# A minibinder against a Streptomyces LacI family regulator

The site on this LacI family DNA-binding transcriptional regulator from Streptomyces posed a mixed chemical problem. A partner had to satisfy the backbone of an exposed strand, cover a helix face rich in small and nonpolar side chains, and accommodate a patch where arginines and histidines sat among aromatic rings. All structures here were computed, and the effect of each change was judged from how a predictive model rated the interface, with nothing measured.

Target sequence: MVGQREWGDGLTSVSLDDRPAYVDAVRRLAELGHRRIAHVEGPQEFRHAHRRRSAWEETLRELGLPEGPVLPGGFTAEGGARATRELLTLAEPPTAIVYGNDLAATAGLSVAQELGVAVPDRLSVVGYDDTPLTRYTHPPPLSSARADARGWGEAAARALDRVLAGEEVAHVVLPPAEFVPRASIGPAPRP

Starting binder, 93 residues: MVSRVKRVIVRLKRNIALRVYLEDEKGRKAPIFEVLKGSDYPIGLPPPTEEEFENDIDHPMSPGEADPEDVEELIEEFRKVAEKYGLELKVIR

Modelled complex:
């Protein structure tokens, strides 16, 4: 079960499955005509950062799109800003960037504005976490990914209920994160 | 119903990791599961021990932030379940 692993004495540690949200984001960008889709990755020693990068890579390959550049962002504003500046100054810059999280993506929006790169007209930007701030980034509101909070809560509460009723908890199934498109993505610009 | 359970304990760390325990009448705590929202532990390492979790040592979570409203809704769902069995819920932040 994706997002679940053993915790010591048989205890389960469960995390959200973030792969489907990245697959959806990349597929949506491809549907909008993007081909040069970059990734600003989180630290690859962490499972979720690795899953997110892998989802981006594998989706591009499945769609027959070129492997876009990937740069480290470290899940930080500073790293996101640095990586975005490097990407946008390439000879052939990407038309879309999928970040490891919202913090890096928000810094990327700031760099795009500084460099005069219009979002979404010239650059599509996608984050992750769907932190409350994403609804207030201007211009534009940030496309991101979020947990289904109701489904997440129901699954966890059901697990507790079963334990209290005397049942063994075998597995906890959490709904995957879902992609939330907002105004930070748009059609690929013409060459 | 689990015999001798007095209380359900929910321990939060940085609004992104949540550990759930059952506490008996003698104050002994048994962990039952952990939920991670928006982050995950390093590849190849086990989840933090209780001491590491308490002290945030050697297993730093990557930066990430859960919507506090989502965390509070989960806590209230746990409270409803605990109350169904006549137990209180204790939250440790």
């Amino acid at each position: 079960m994706v997002g679940q692993r053993e915790w010591g004495d048989g205890l389960t540690s469960v995390s959200l499955d973030d792969r489907p949200a990245y697959v959806d984001a990349v597929r949506r960008l491809a549907e909008l005509g993007h081909r040069r889709i970059a990734h600003v990755e989180g630290p690859q020693e962490f499972r979720h950062a690795h899953r997110r990068r892998s989802a981006w890579e594998e989706t591009l390959r499945e769609l027959g799109l070129p492997e876009g550049p990937v740069l480290p962002g470290g899940f930080t504003a500073e790293g996101g800003a640095r990586a975005t500046r490097e990407l946008l100054t390439l000879a052939e810059p990407p038309t879309a960037i999928v970040y490891g999280n919202d913090l890096a993506a928000t810094a990327g929006l700031s760099v795009a504005q500084e460099l005069g790169v219009a979002v979404p007209d010239r650059l599509s930007v996608v984050g992750y976490d769907d932190t409350p701030l994403t609804r207030y980034t201007h211009p534009p509101p940030l496309s991101s990914a979020r947990a289904d909070a109701r489904g997440w809560g129901e699954a966890a509460a059901r697990a507790l209920d079963r334990v209290l009723a005397g049942e063994e908890v075998a597995h906890v199934v959490l709904p995957p994160a879902e992609f939330v498109p907002r105004a930070s993505i748009g059609p690929a610009p013409r060459p | 119903m689990v015999s001798r359970v007095k209380r359900v304990i929910v321990r939060l760390k940085r609004n992104i990791a949540l550990r759930v325990y059952l506490e008996d009448e003698k104050g002994r705590k048994a962990p039952i599961f952990e939920v991670l929202k928006g982050s995950d532990y390093p590849i190849g390492l086990p989840p933090p021990t209780e001491e590491e979790f308490e002290n945030d040592i050697d297993h730093p979570m990557s930066p990430g932030e859960a919507d506090p409203e989502d965390v509070e809704e989960l806590i209230e769902e746990f409270r409803k379940v605990a109350e169904k069995y006549g137990l209180e819920l204790k939250v440790i932040r």

The starting binder laid its third strand along the target's strand at V14 and its second helix against the target's helix from A149 to L164. The long loop between them reached the target's E45 to R51 segment. Every change below was made in the binder, and each variant was built on and compared with the incumbent, the best design up to that point.

## The paired strand and the helix face

V35S was predicted to be neutral. The valine, in strand 3, had rested on target W152, whereas the serine lay against target V14. That nonpolar contact with the tryptophan appeared dispensable, but the starting design remained the incumbent.

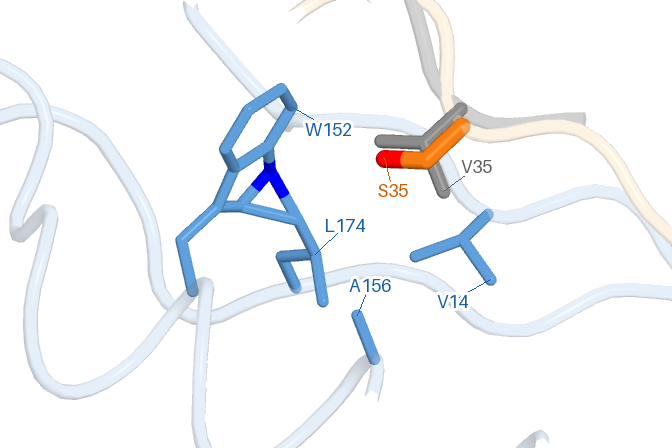
V35S beside target V14, W152 and A156, with the old side chain gray, the new one orange and target residues blue. These views use one predicted model apiece and draw its polar contacts as dashes; the description keeps to bonds found in a majority of the models.

F78I also left the prediction about level and was not kept. In helix 2, the phenylalanine had covered target A156, A157 and L160, while the shorter, branched isoleucine only grazed L160. Full coverage of this shallow surface did not seem essential.

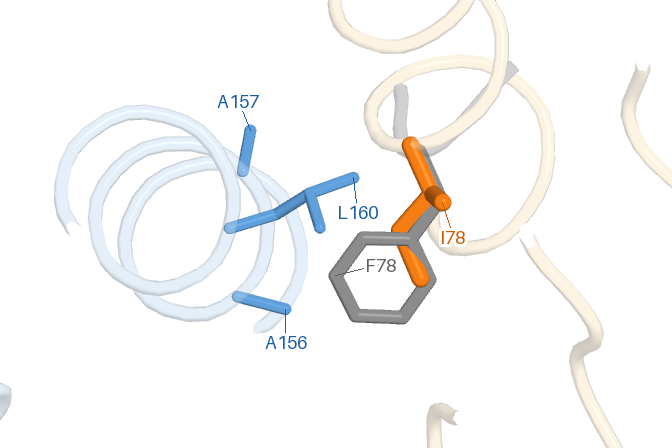
F78I facing target A156, A157 and L160.

For P31Y, the predicted effect was negligible. The strand 3 proline had touched target W7 and L11. Tyrosine kept L11, added T12 and hydrogen-bonded to the T12 backbone, but the binder's R19 and E34 lost touch with W7. The exchanges may have cancelled, and proline stayed.

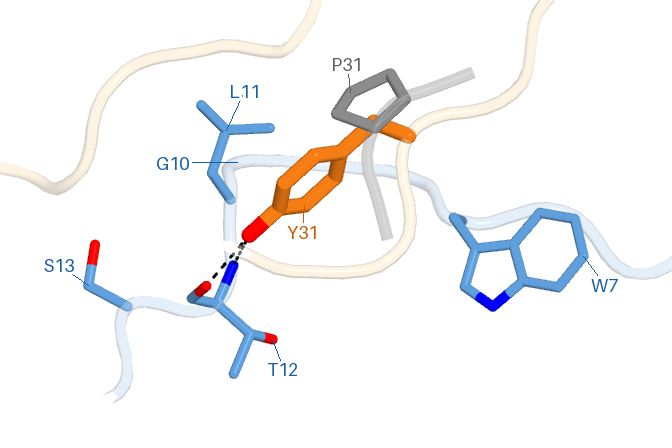
P31Y near target W7, L11 and T12.

## The long loop and the ends of helix 2

S39G with L45I was neither favored nor disfavored by the calculation. These loop positions only brushed target H48 and R47, respectively, before and after, so there was probably little to gain or lose. Neither change was retained.

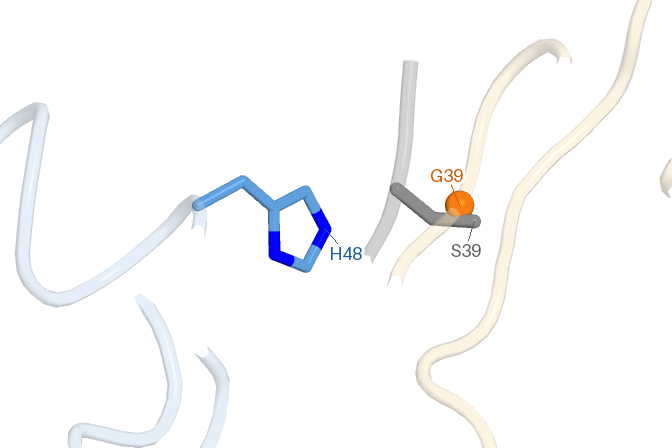
S39G next to target H48.

E73A and L74M, made together in helix 2, brought no appreciable predicted change. A73 reached target R150, which also formed a salt bridge with binder D70, but M74 kept only target G153 and gave up the leucine's contact with W152. The loop lost some contacts too, including a backbone hydrogen bond from binder Y41 to target R47. The incumbent stood.

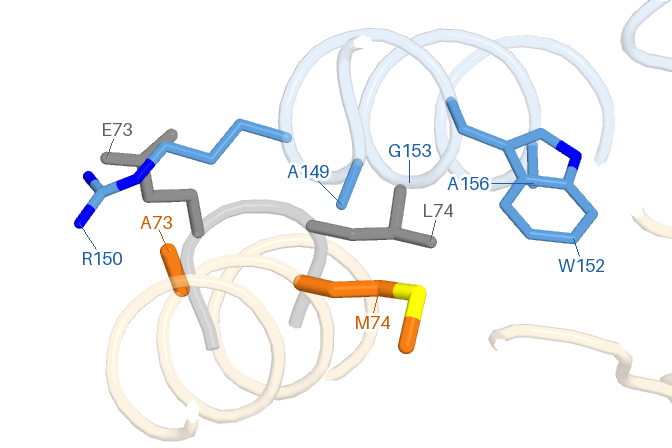
L74M and E73A opposite target R150, W152 and G153.

L87F was predicted to be neutral and was set aside. Just beyond helix 2, either side chain lay against target L164, and the larger ring found no additional partner.

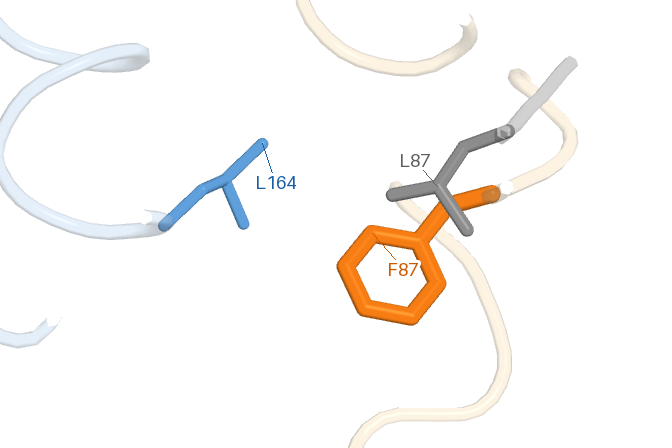
L87F alongside target L164.

## Around the target's strand and helix

F33M with Y85R gave a predicted gain. In strand 3, F33 had faced target A156, A159 and L160; the flexible methionine kept L160 and reached T12 and V14, spanning the target's helix and strand. At the end of helix 2, arginine replaced the tyrosine's hydrogen bonds to target D161 with a salt bridge, while still touching L164 and A165. Either change could have been responsible, and both entered the new incumbent.

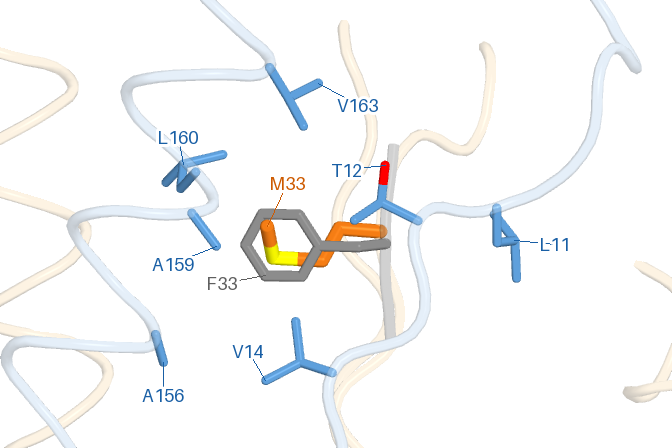
F33M among target T12, V14, A156, A159 and L160.

E34S with F78D was disfavored by the calculation and discarded. Serine preserved the strand's backbone hydrogen bonds to target T12 and V14 but lost the side-chain contact with L11. Aspartate at 78 touched only target L160, and the binder shifted, shedding several loop contacts. Since isoleucine had been tolerated there, placing a charge against a nonpolar surface was a likelier fault than reduced size, though E34S may have contributed.

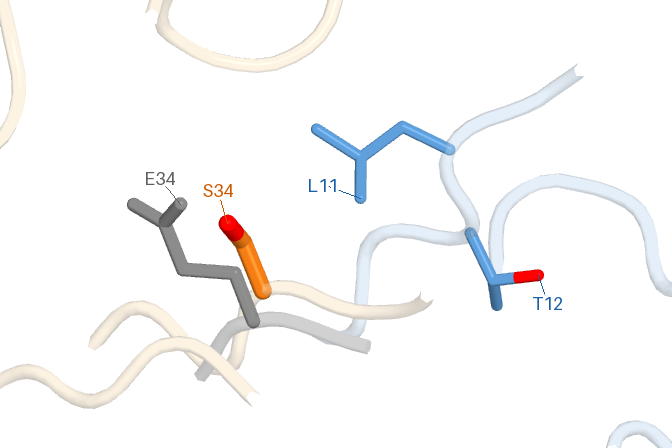
E34S beside target L11 and T12.

## The margins of the interface

P60Y was predicted to strengthen binding and was carried forward. Both proline and tyrosine made only glancing contact with target F46, and the one addition was a hydrogen bond from the backbone of binder D40 to target H48. Removing proline may have let the loop settle differently, but the contacts did not really explain the gain.

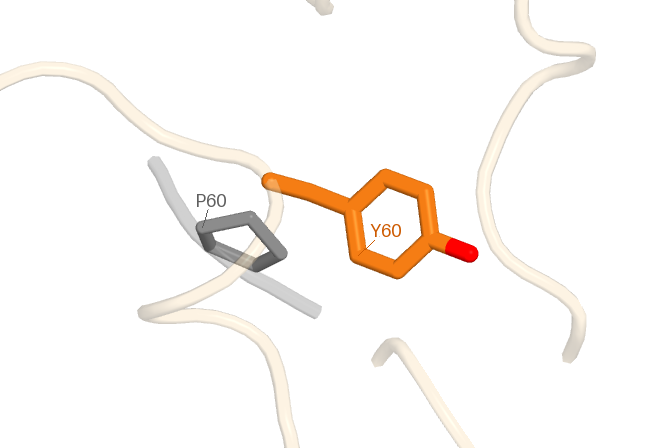
P60Y, with no target residue close enough to be drawn.

R28Y with I32V, both in strand 3, made little predicted difference and was not adopted. Position 28 went from grazing target V2 to having no consistent partner. Valine preserved the isoleucine's contacts with target R5 and V163 and its backbone pairing with T12, and added a backbone hydrogen bond to R5. One methylene less was apparently tolerable.

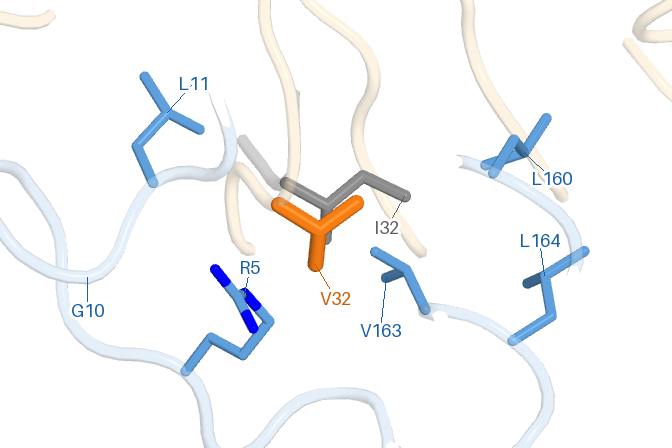
I32V near target R5, L11 and V163.

## The target's helix around L160

A30I with R85L produced a predicted loss, so the incumbent was unchanged. Isoleucine in strand 3 made firmer contact with target R5 than alanine had. Leucine at 85 kept target L164 but lost A165 and the salt bridge with D161. A purely nonpolar residue may have suited this partly charged rim poorly, although the two changes could not be separated.

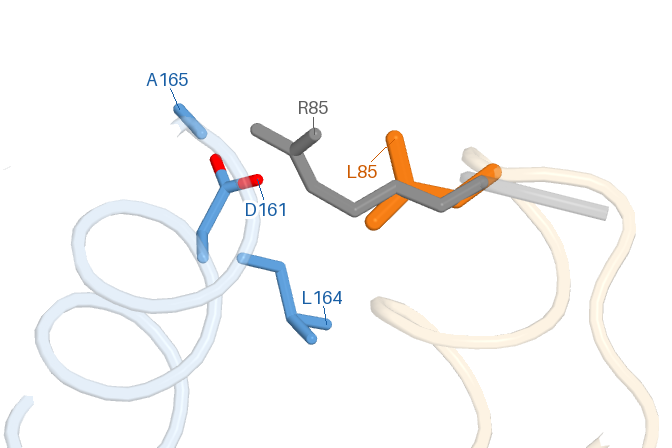
R85L opposite target D161, L164 and A165.

The predicted effect of F78L was about nil. Leucine still met target A156 and L160, losing only A157. Together with the isoleucine variant, this suggested that position 78 could accept an aliphatic side chain as readily as an aromatic one. Phenylalanine remained in place.

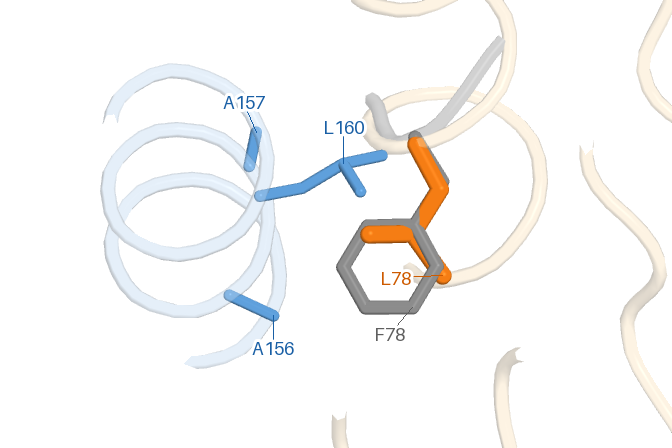
F78L against target A156, A157 and L160.

## The loop and the rim near D161

K37E with S62Q, both in the long loop, was predicted to be deleterious and was dropped. Glutamate still lay against target W152, as lysine had, but with the opposite charge. Glutamine at 62 kept the hydrogen bond to target H48 and the contact with F75, while losing F46. Binder D40 also let go of H48, and binder Y41 lost its backbone pairing with target R47. A disturbed loop was a plausible cause, attributable to neither change alone.

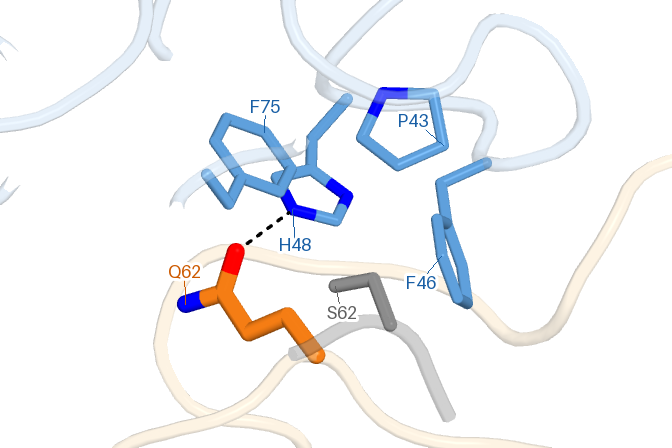
S62Q among target F46, H48 and F75.

K37L with R85E was favored by the calculation and became the incumbent. Leucine offered target W152 a wholly nonpolar neighbor, and nearby the binder's L36 and Y41 gained contacts with target S15 and S13. Glutamate at 85 traded the salt bridge and the contacts with target L164 and A165 for M1 and V2, while sitting close to the like-charged D161. The salt bridge was therefore not required, and its absence alone was a poor explanation for the earlier R85L variant. The leucine may have outweighed an awkward glutamate, but neither was tested alone.

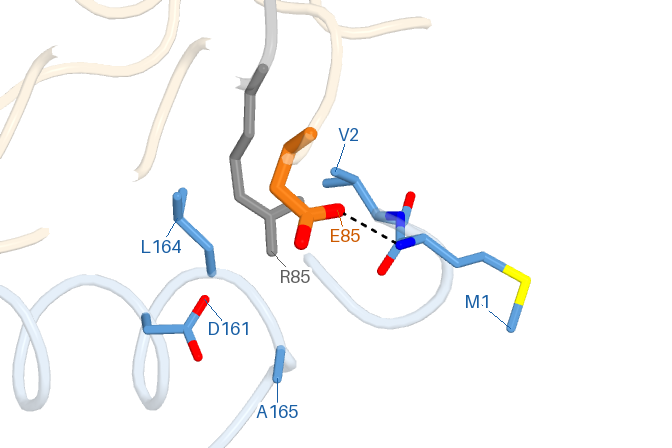
R85E with target M1, V2, D161 and L164.

## The basic patch at R47 and R51

D40T with I43S was predicted to weaken binding sharply and was rejected. Threonine made several hydrogen bonds to target R47 and H48 but could not reproduce the aspartate's salt bridge with R51. Serine at 43 kept the backbone bond to target E45 while losing the isoleucine's packing against E45, F46, R47 and H50. The added hydrogen bonds apparently could not offset the combined loss of a charge pair and a nonpolar anchor.

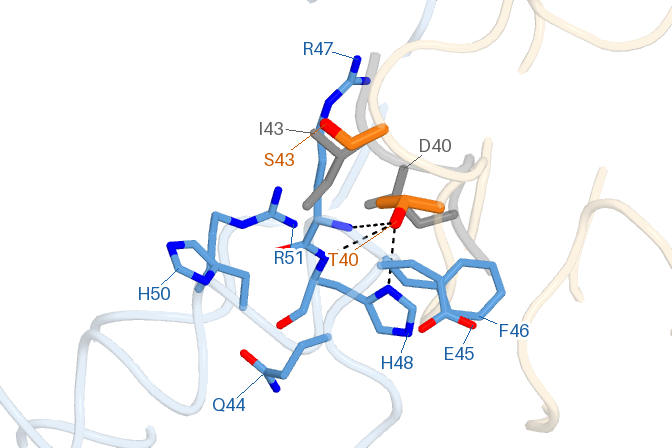
D40T and I43S beside target E45, F46, R47, H48, H50 and R51.

E34M with D40E likewise gave a large predicted loss and was not kept. Methionine maintained the strand pairing but exchanged target L11 for W7. Glutamate at 40 conserved the charge, yet lost both the salt bridge with target R51 and the hydrogen bond to the H48 backbone, and the binder moved on the target. The aspartate's shorter reach may have mattered, although position 34 had also been altered in an earlier variant that shifted the binder.

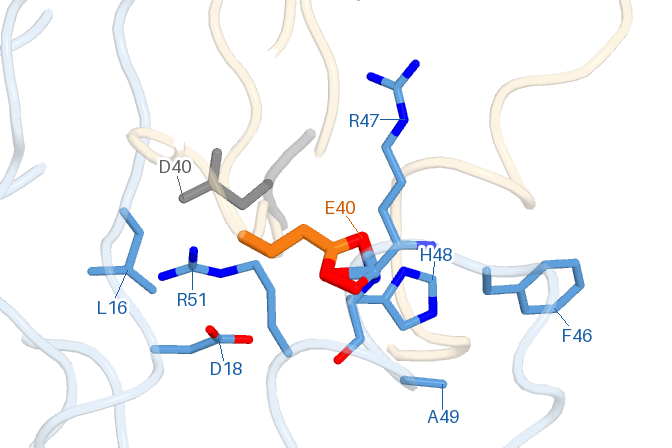
D40E near target R47, H48 and R51, with the old binder laid onto the new pose.

## The target's N-terminal loop

For L22F with D24N, both in strand 2, the predicted effect was negative. Phenylalanine kept target L164 but swapped R5 for W7, and asparagine also touched W7, where aspartate had no regular partner. These contacts gave no clear reason for the loss, and the incumbent was retained.

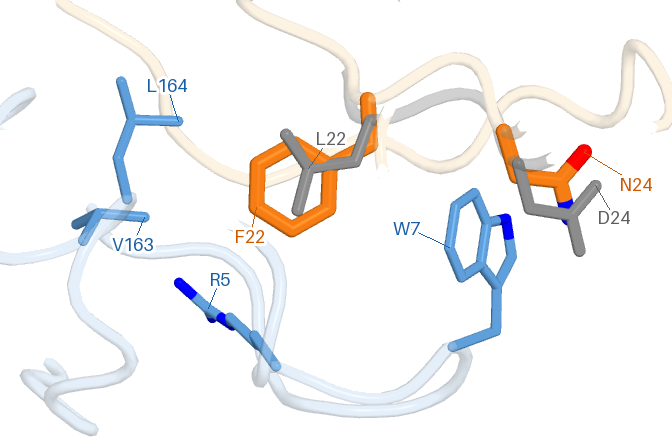
L22F and D24N near target R5, W7 and L164.

V5T with R19Q was strongly disfavored by the calculation and left behind. Binder position 5 made no lasting target contact in either form. In strand 2, R19 had only skimmed target L11, whereas glutamine lay against W7. The binder shifted, separating its L22 from target L164 and its M33 from target V14. An effect on the binder's own fold was possible, but the direct contacts did not account for so large a loss.

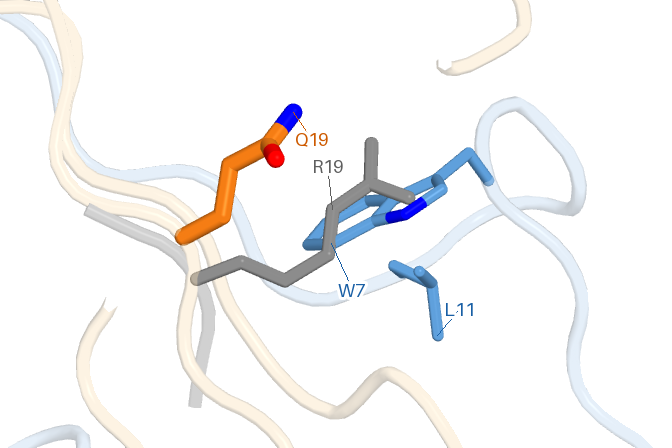
R19Q near target W7 and L11.

## What the target asked of a binder

The best design was the incumbent established by K37L with R85E. It differed from the start by F33M, K37L, P60Y and Y85E, and it showed a large predicted gain over the start, with a confidently modelled interface.

Final binder: MVSRVKRVIVRLKRNIALRVYLEDEKGRKAPIMEVLLGSDYPIGLPPPTEEEFENDIDHYMSPGEADPEDVEELIEEFRKVAEKEGLELKVIR

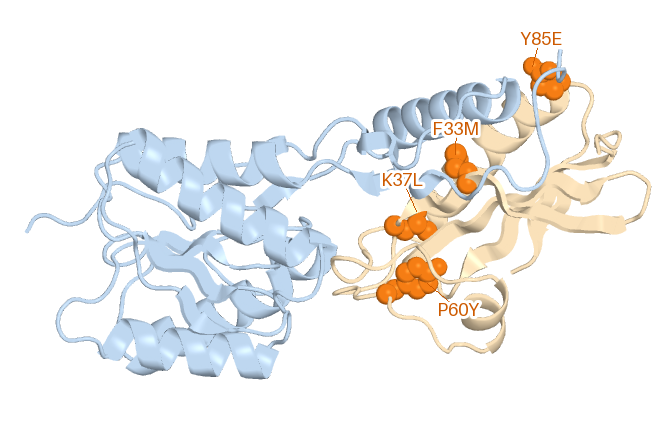
The final complex, with the target pale blue, the binder pale orange and side chains that differ from the start as orange spheres.

The predictions favored a binder strand whose backbone, at positions 32, 34 and 36, paired with target T12 and V14. Around it they favored nonpolar side chains: methionine at 33 between target V14 and L160, leucine at 37 on W152, and phenylalanine, leucine or isoleucine at 78 facing L160. The support for M33 and L37 came only from paired changes.

In the loop, the calculations preferred a short acidic residue at 40 for target R51 and a branched hydrophobe at 43 for target F46, R47 and H50. Both variants that replaced D40 fared very poorly, though each carried a second change. Tyrosine was preferred to proline at 60, for unclear reasons, while position 85 did not need a charge complementary to target D161.

The predictions argued against a charge at 78, against trading the loop's salt bridge and packing for small polar residues, and for caution in replacing E34 or the strand 2 residues. Extra contact with target W7 was no guide to improvement, and even apparently conservative changes were disfavored in variants where the binder shifted on the target.